Changing an antibody Fv against a Thoeris ThsB domain

The target is the Thoeris protein ThsB TIR-like domain-containing protein from Actinomycetes.

Target sequence: MAKKVFLSFHYDGDVMRCQRIRNIGAIEEDREEVSAQKWETIKADGDQAIKNWIAKEMAGKDAVVVLVGGETASRKWVKHEIEKAWKDKVPLVGIRIHGMLDLNGNKGSYGEDPFSKVFDTDGKPLSTYIMLHNPSGPDSKAVYASIRDNFESWVGDAVKRSW

Starting Fv, numbered sequentially along each chain: VH: QVQLQQSGTELMRPGASVKISCKAFGYIFTLYFMNWMKQRPGQGLDWIGYILPNTGASTNNRKFKGKATLTVDRSSSTAYMELSSLTSEDSAVYYCARSSILHFSLGYWGQGTLVTVSA VL: DIVLTQSPTYLAVSLGQRATISCRASESDEDEGIRDLHWYQQKPGQPPKLLIYRIKRLHSGIPARFSGSGSRTDFTLTINPVETDDVATYYCQQFEFFSGTFGSGTKLEIK

All structures and shifts in binding described here are a computer model's predictions, not measurements.

What does VH p.Ile101Pro + p.His103Ser do to the starting design? The modelled interaction gets stronger. In CDR-H3, VH Pro101 keeps isoleucine's contact with target Tyr11 and adds a backbone hydrogen bond to it, while VH Leu31 loses its own. VH His103 only grazes target Arg22 and Glu33, and serine has no steady partner here. Proline may steady the loop, though either change could be responsible. This variant becomes the parent.

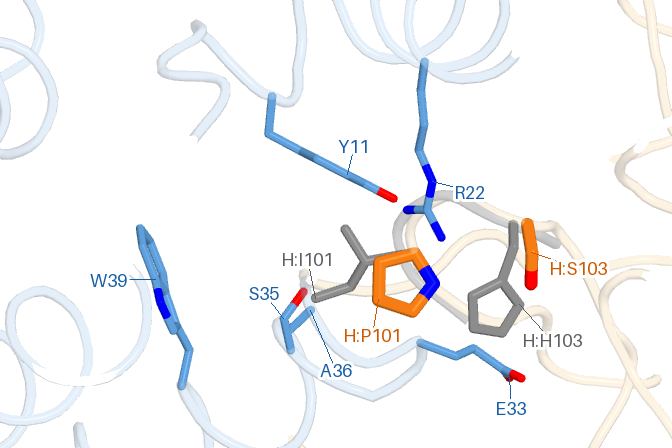
VH p.Ile101Pro + p.His103Ser near target Tyr11, Arg22 and Glu33, with old side chains gray, new ones orange and target residues blue. Dashes in these pictures mark polar contacts in a single prediction; the text follows the consensus of the predictions, so the two can differ.

How does VH p.Leu102Val + p.Tyr108Thr compare with that parent? It is far less likely to bind, by the model, which cannot place it reliably. VH Leu102 rests against target Phe9 and Arg22, and the shorter valine may not reach them. VH Tyr108 has no steady target contact but could support CDR-H3. The parent stays.

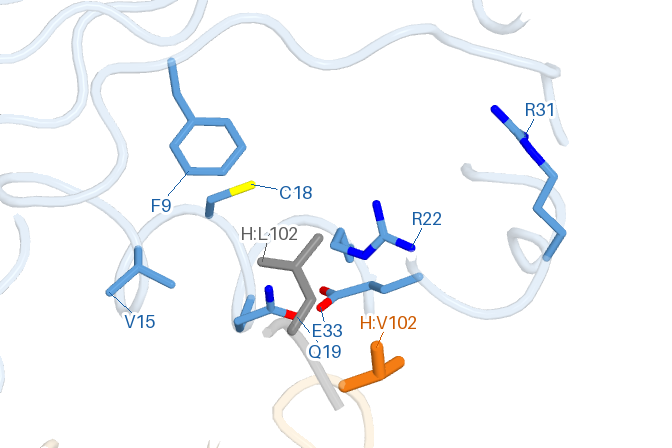
VH p.Leu102Val beside target Phe9, Cys18 and Arg22.

What follows from VL p.Arg35Lys + p.Phe97Asp? The pair is predicted to be beneficial. In CDR-L1, lysine keeps the positive charge and the contact with target Asn23, hydrogen bonding to the backbone of Ile24 and Ile27 where arginine uses Asn23 and Ile24. In CDR-L3, a ring lying against target Arg20 gives way to an aspartate that only brushes it. Their opposite charges may help, but the contacts do not clearly explain the gain. This is the new parent.

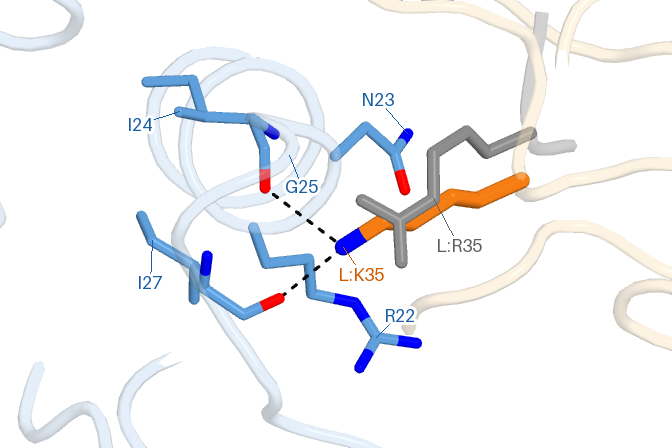
VL p.Arg35Lys beside target Asn23, Ile24 and Ile27.

What happens with VH p.Ile28Ala + p.Phe33Val? The modelled interaction gets weaker. Both CDR-H1 side chains shrink: alanine hardly reaches target Glu40, which isoleucine leans on, and valine gives up phenylalanine's contacts with target Val15 and Leu103. Lost nonpolar contact is a plausible cause, and the parent is kept.

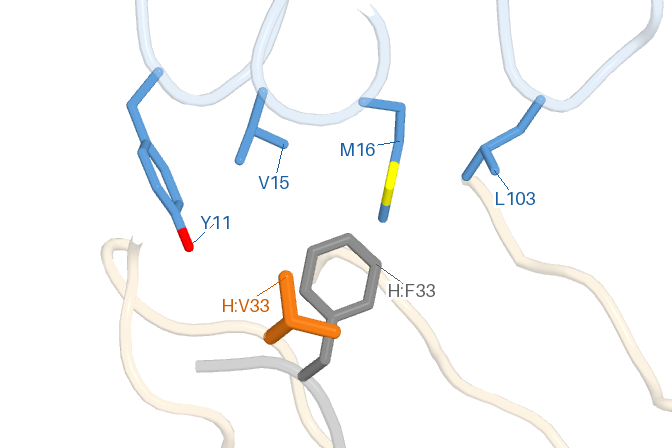
VH p.Phe33Val with target Tyr11, Val15, Met16 and Leu103.

How does VH p.Ser103Asn + VL p.Glu30Gln fare? It is predicted to be strongly deleterious, and no dependable complex emerges. In the parent, VH Ser103 now hydrogen bonds to target Glu32, and VL Glu30 lies against target Tyr144. Asparagine may fit CDR-H3 poorly, or glutamine may lack a charge useful near the target's basic residues. Neither change is carried forward.

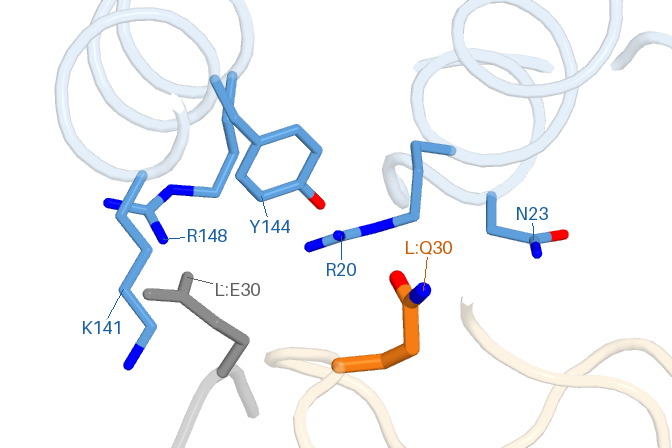
VL p.Glu30Gln near target Arg20, Lys141, Tyr144 and Arg148.

What is the effect of VH p.Pro101Tyr + p.Ser103Tyr? The modelled interaction gets much weaker. VH Tyr101 still meets target Tyr11 but loses proline's backbone bond to it and the contacts with Glu32 and Gln37. VH Tyr103 trades target Glu32 for Arg22, Glu29 and Arg31. VH Leu31 also lets go of target Gln37, suggesting that the two large rings disturb the surrounding fit despite their new contacts. The parent stands.

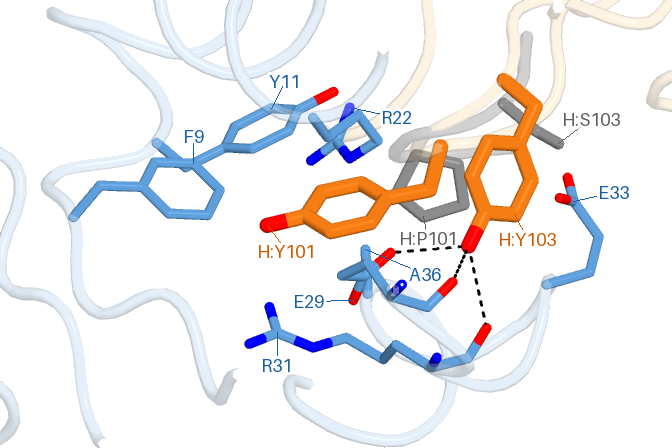
VH p.Pro101Tyr + p.Ser103Tyr among target Tyr11, Arg22, Glu29 and Glu33.

Where does VH p.Phe33Leu + p.Leu102Asn lead? By the model, binding becomes far less likely, with no trustworthy arrangement on the target. The changes remove the ring next to target Val15 and Leu103 and put a polar amide where leucine meets Phe9, Arg22 and Val34. Both sites probably favor nonpolar bulk, although their effects cannot be separated. The variant is dropped.

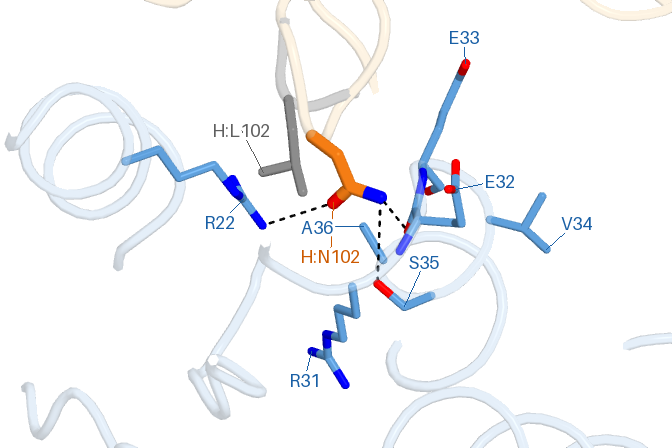
VH p.Leu102Asn near target Arg22, Glu33 and Val34.

What does the model make of VL p.Asp36Asn + p.Arg54Asp? It predicts a strongly deleterious effect. VL Asn36 keeps aspartate's hydrogen bonds to target Gln19 and Asn23. In CDR-L2, VL Asp54 replaces a like-charge encounter with target Arg22 by a salt bridge, but loses arginine's bond to Asn23, and VH contacts with target Leu103 and Tyr11 are also lost. The acidic target residues nearby may make aspartate a poor choice overall. The parent remains.

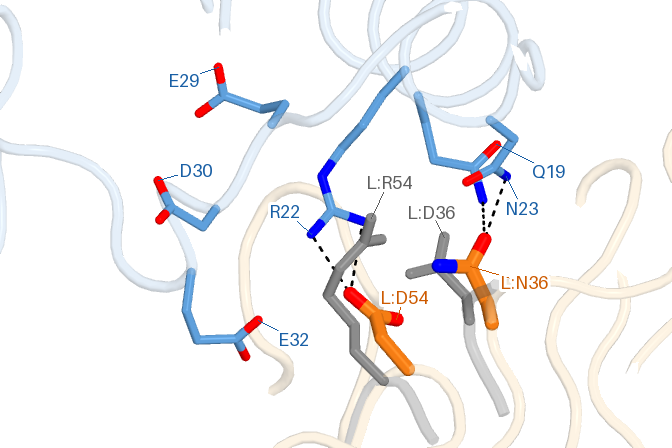
VL p.Asp36Asn + p.Arg54Asp with target Gln19, Arg22, Asn23 and Asp30.

What comes of VH p.Leu52Tyr + VL p.Asp31Arg? This variant is more likely to bind, by the model. In CDR-H2, leucine scarcely reaches target Asp12, whereas tyrosine sits against Tyr11 and Asp12 and hydrogen bonds to the latter. VH Phe33 also regains contact with target Met16. VL residue 31 has no steady partner in either form, so the tyrosine is the likelier explanation, though it is not tested alone. Both changes enter the parent.

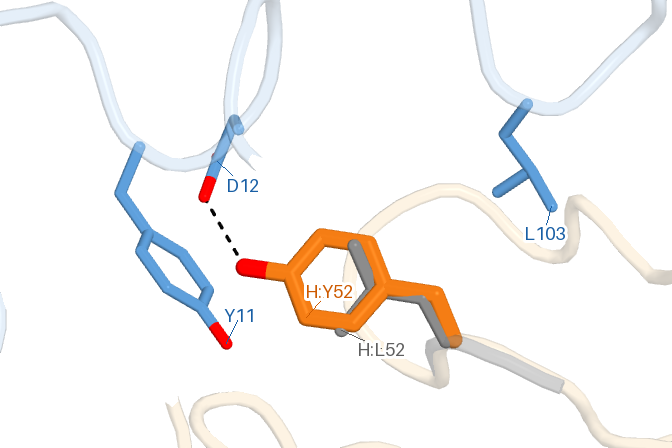
VH p.Leu52Tyr with target Tyr11, Asp12 and Leu103.

How does the model judge VH p.Ala57Gly + p.Ser100Arg? The predicted interaction gets much weaker. Glycine removes the methyl group that touches target Leu103. Arginine swaps serine's hydrogen bond to target Glu32 for a salt bridge with Glu33, while VH Leu31 loses target Gln37 and VH Phe33 loses Tyr11. The long side chain may displace its neighbors. The parent is unchanged.

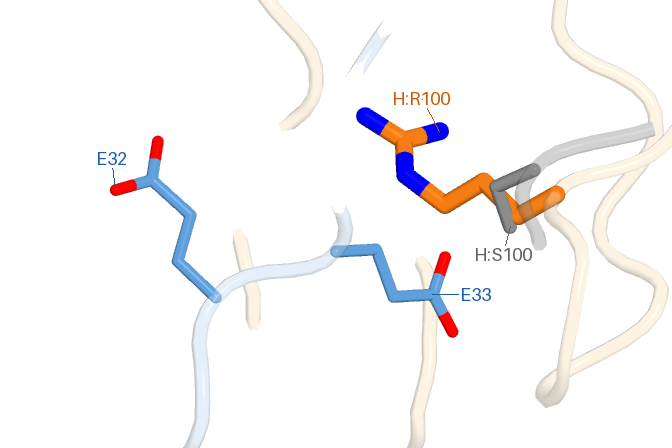
VH p.Ser100Arg beside target Glu32 and Glu33.

What about VH p.Asn54His + VL p.Phe95His? Together they are predicted to be deleterious. VH His54 preserves the hydrogen bond to target Asp12 and adds side-chain contact. VL His95, however, loses the backbone bond to target Gln19, and the bond from VH Ser100 to target Glu32 also goes. The CDR-L3 change is the more obvious suspect, but neither is isolated and neither is kept.

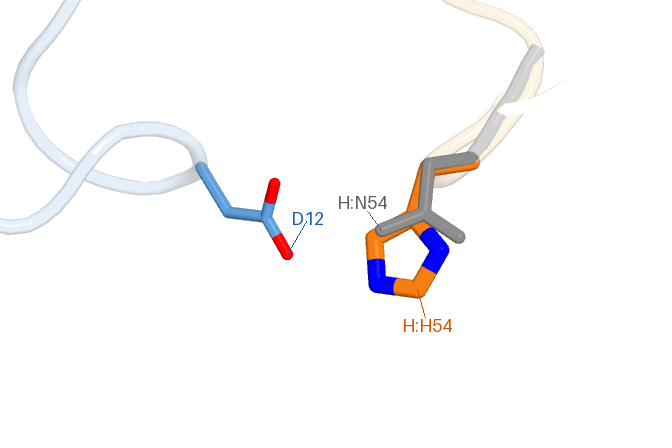
VH p.Asn54His beside target Asp12.

What results from VH p.Pro101Lys + VL p.Arg54Trp? Binding is much less likely in the model. Lysine retains the contacts with target Tyr11 but not those with Glu32 and Gln37. Tryptophan lies against target Arg22 and Glu33, giving up arginine's hydrogen bond to Asn23 and its salt bridge, in this parent, with Asp30. CDR-H3 gains bonds to target Glu33 as VH Leu31 loses Gln37 and Glu40, which suggests a less suitable seating. The parent is retained.

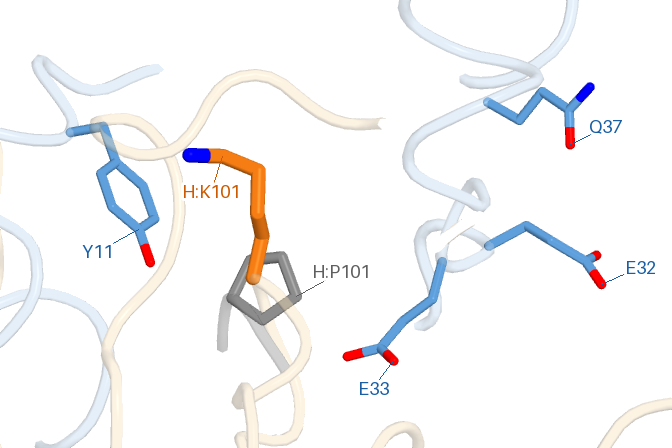
VH p.Pro101Lys with target Tyr11, Glu32, Glu33 and Gln37.

How does VH p.Phe33Tyr + VL p.Asp97Leu turn out? It is predicted to be about neutral. Tyrosine covers target Tyr11, Val15 and Met16 just as phenylalanine does. Leucine replaces the salt bridge that VL Asp97 now makes to target Arg20 with simple side-chain contact, while VL Asp29 gains a bridge to target Lys141. Both changes may be tolerated, or their effects may cancel. The parent stays in place.

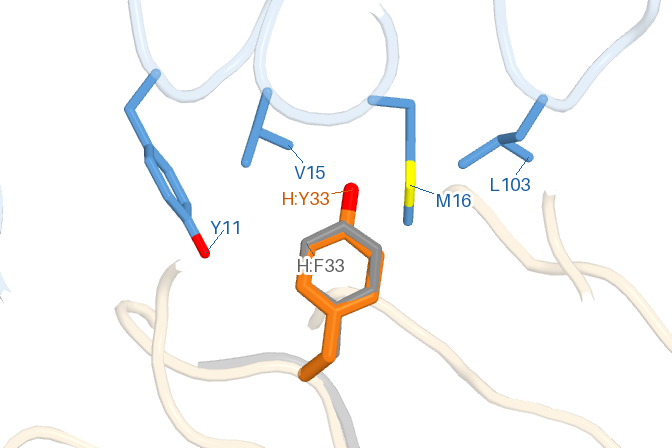
VH p.Phe33Tyr against target Tyr11, Val15 and Met16.

What does VL p.Glu32Val + p.Phe98Leu bring? A weaker modelled interaction. In CDR-L1, valine cannot reproduce glutamate's salt bridge to target Arg148 or its hydrogen bond to the Gly25 backbone. In CDR-L3, leucine still meets target Met16 and exchanges Asp102 for Leu103. The lost polar contacts seem the likelier cause, and the variant is set aside.

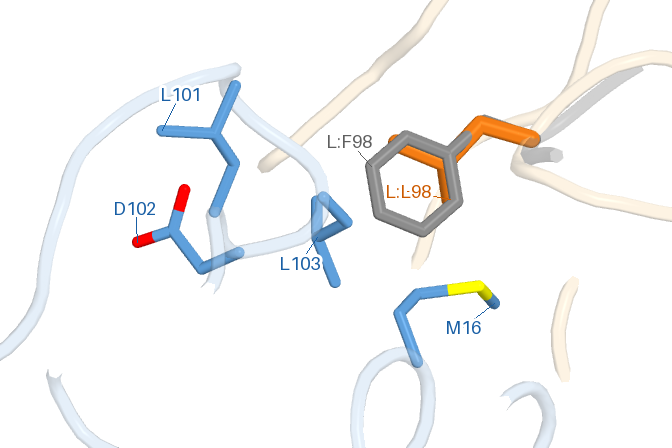
VL p.Phe98Leu near target Met16, Asp102 and Leu103.

How does VH p.Thr59Asp + VL p.Arg54Leu perform? The model rates it strongly deleterious and settles on no reliable complex. VH Thr59 only skims target Leu103, and aspartate would bring a charge to that nonpolar spot. Leucine cannot make the bonds of VL Arg54 to target Asn23 and Asp30. Either could account for the result, and the parent is kept.

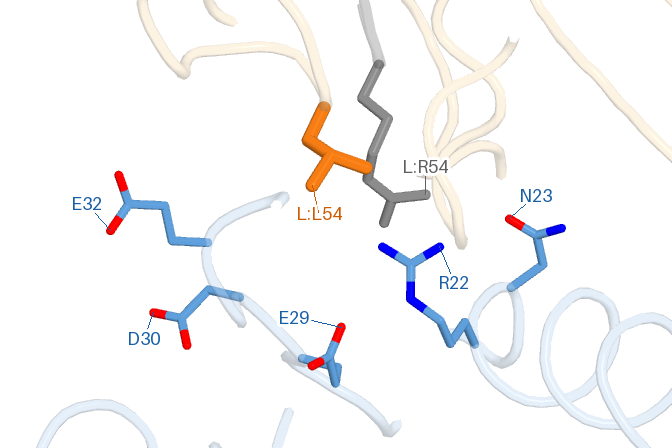
VL p.Arg54Leu near target Arg22, Asn23 and Asp30.

The best design overall is this last parent, carrying VH p.Leu52Tyr + p.Ile101Pro + p.His103Ser and VL p.Asp31Arg + p.Arg35Lys + p.Phe97Asp. Its interface is modelled with confidence, and its predicted interaction is much stronger than that of the starting Fv.

Final sequence: VH: QVQLQQSGTELMRPGASVKISCKAFGYIFTLYFMNWMKQRPGQGLDWIGYIYPNTGASTNNRKFKGKATLTVDRSSSTAYMELSSLTSEDSAVYYCARSSPLSFSLGYWGQGTLVTVSA VL: DIVLTQSPTYLAVSLGQRATISCRASESDEREGIKDLHWYQQKPGQPPKLLIYRIKRLHSGIPARFSGSGSRTDFTLTINPVETDDVATYYCQQFEDFSGTFGSGTKLEIK

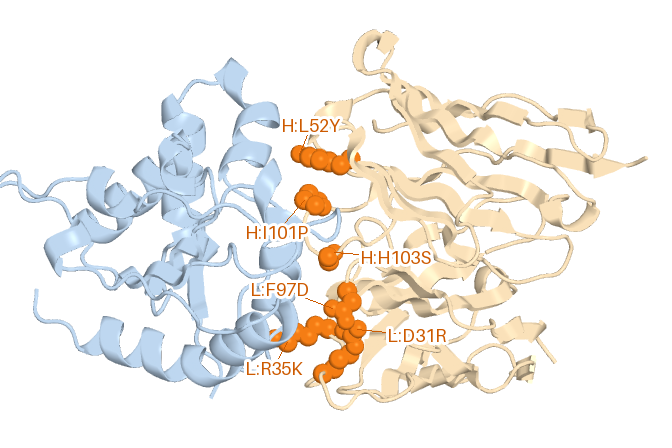
The final complex, with the target pale blue, the binder pale orange and side chains that differ from the start as orange spheres.

Because every variant pairs two changes, the preferences at single positions are inferences. The predictions favor aromatic cover over target Tyr11, Val15 and Met16: phenylalanine or tyrosine at VH 33, with VH Tyr50, VH Phe104 and VL Phe98 around Met16, and VH Tyr52 and Asn54 bonding to target Asp12. In CDR-H3 they favor compact VH Ser100, Pro101 and Ser103 beside target Glu32, and VH Leu102 against target Phe9 and Val34.

On the VL side they favor polar partners: Lys35 for the backbone of target Ile24 and Ile27, Asp36 and the backbone of Phe95 for target Gln19, Arg54 for target Asn23 and Asp30, and Glu30 and Glu32 for target Lys141 and Arg148. Opposite target Arg20, VL 97 appears to accept aspartate or leucine.

The predictions argue against shrinking VH Phe33 or Leu102, putting larger side chains at VH 100, 101 or 103, and replacing VL Arg54, despite its closeness to target Arg22. They also disfavor gaining a salt bridge or hydrogen bond at the cost of the surrounding fit.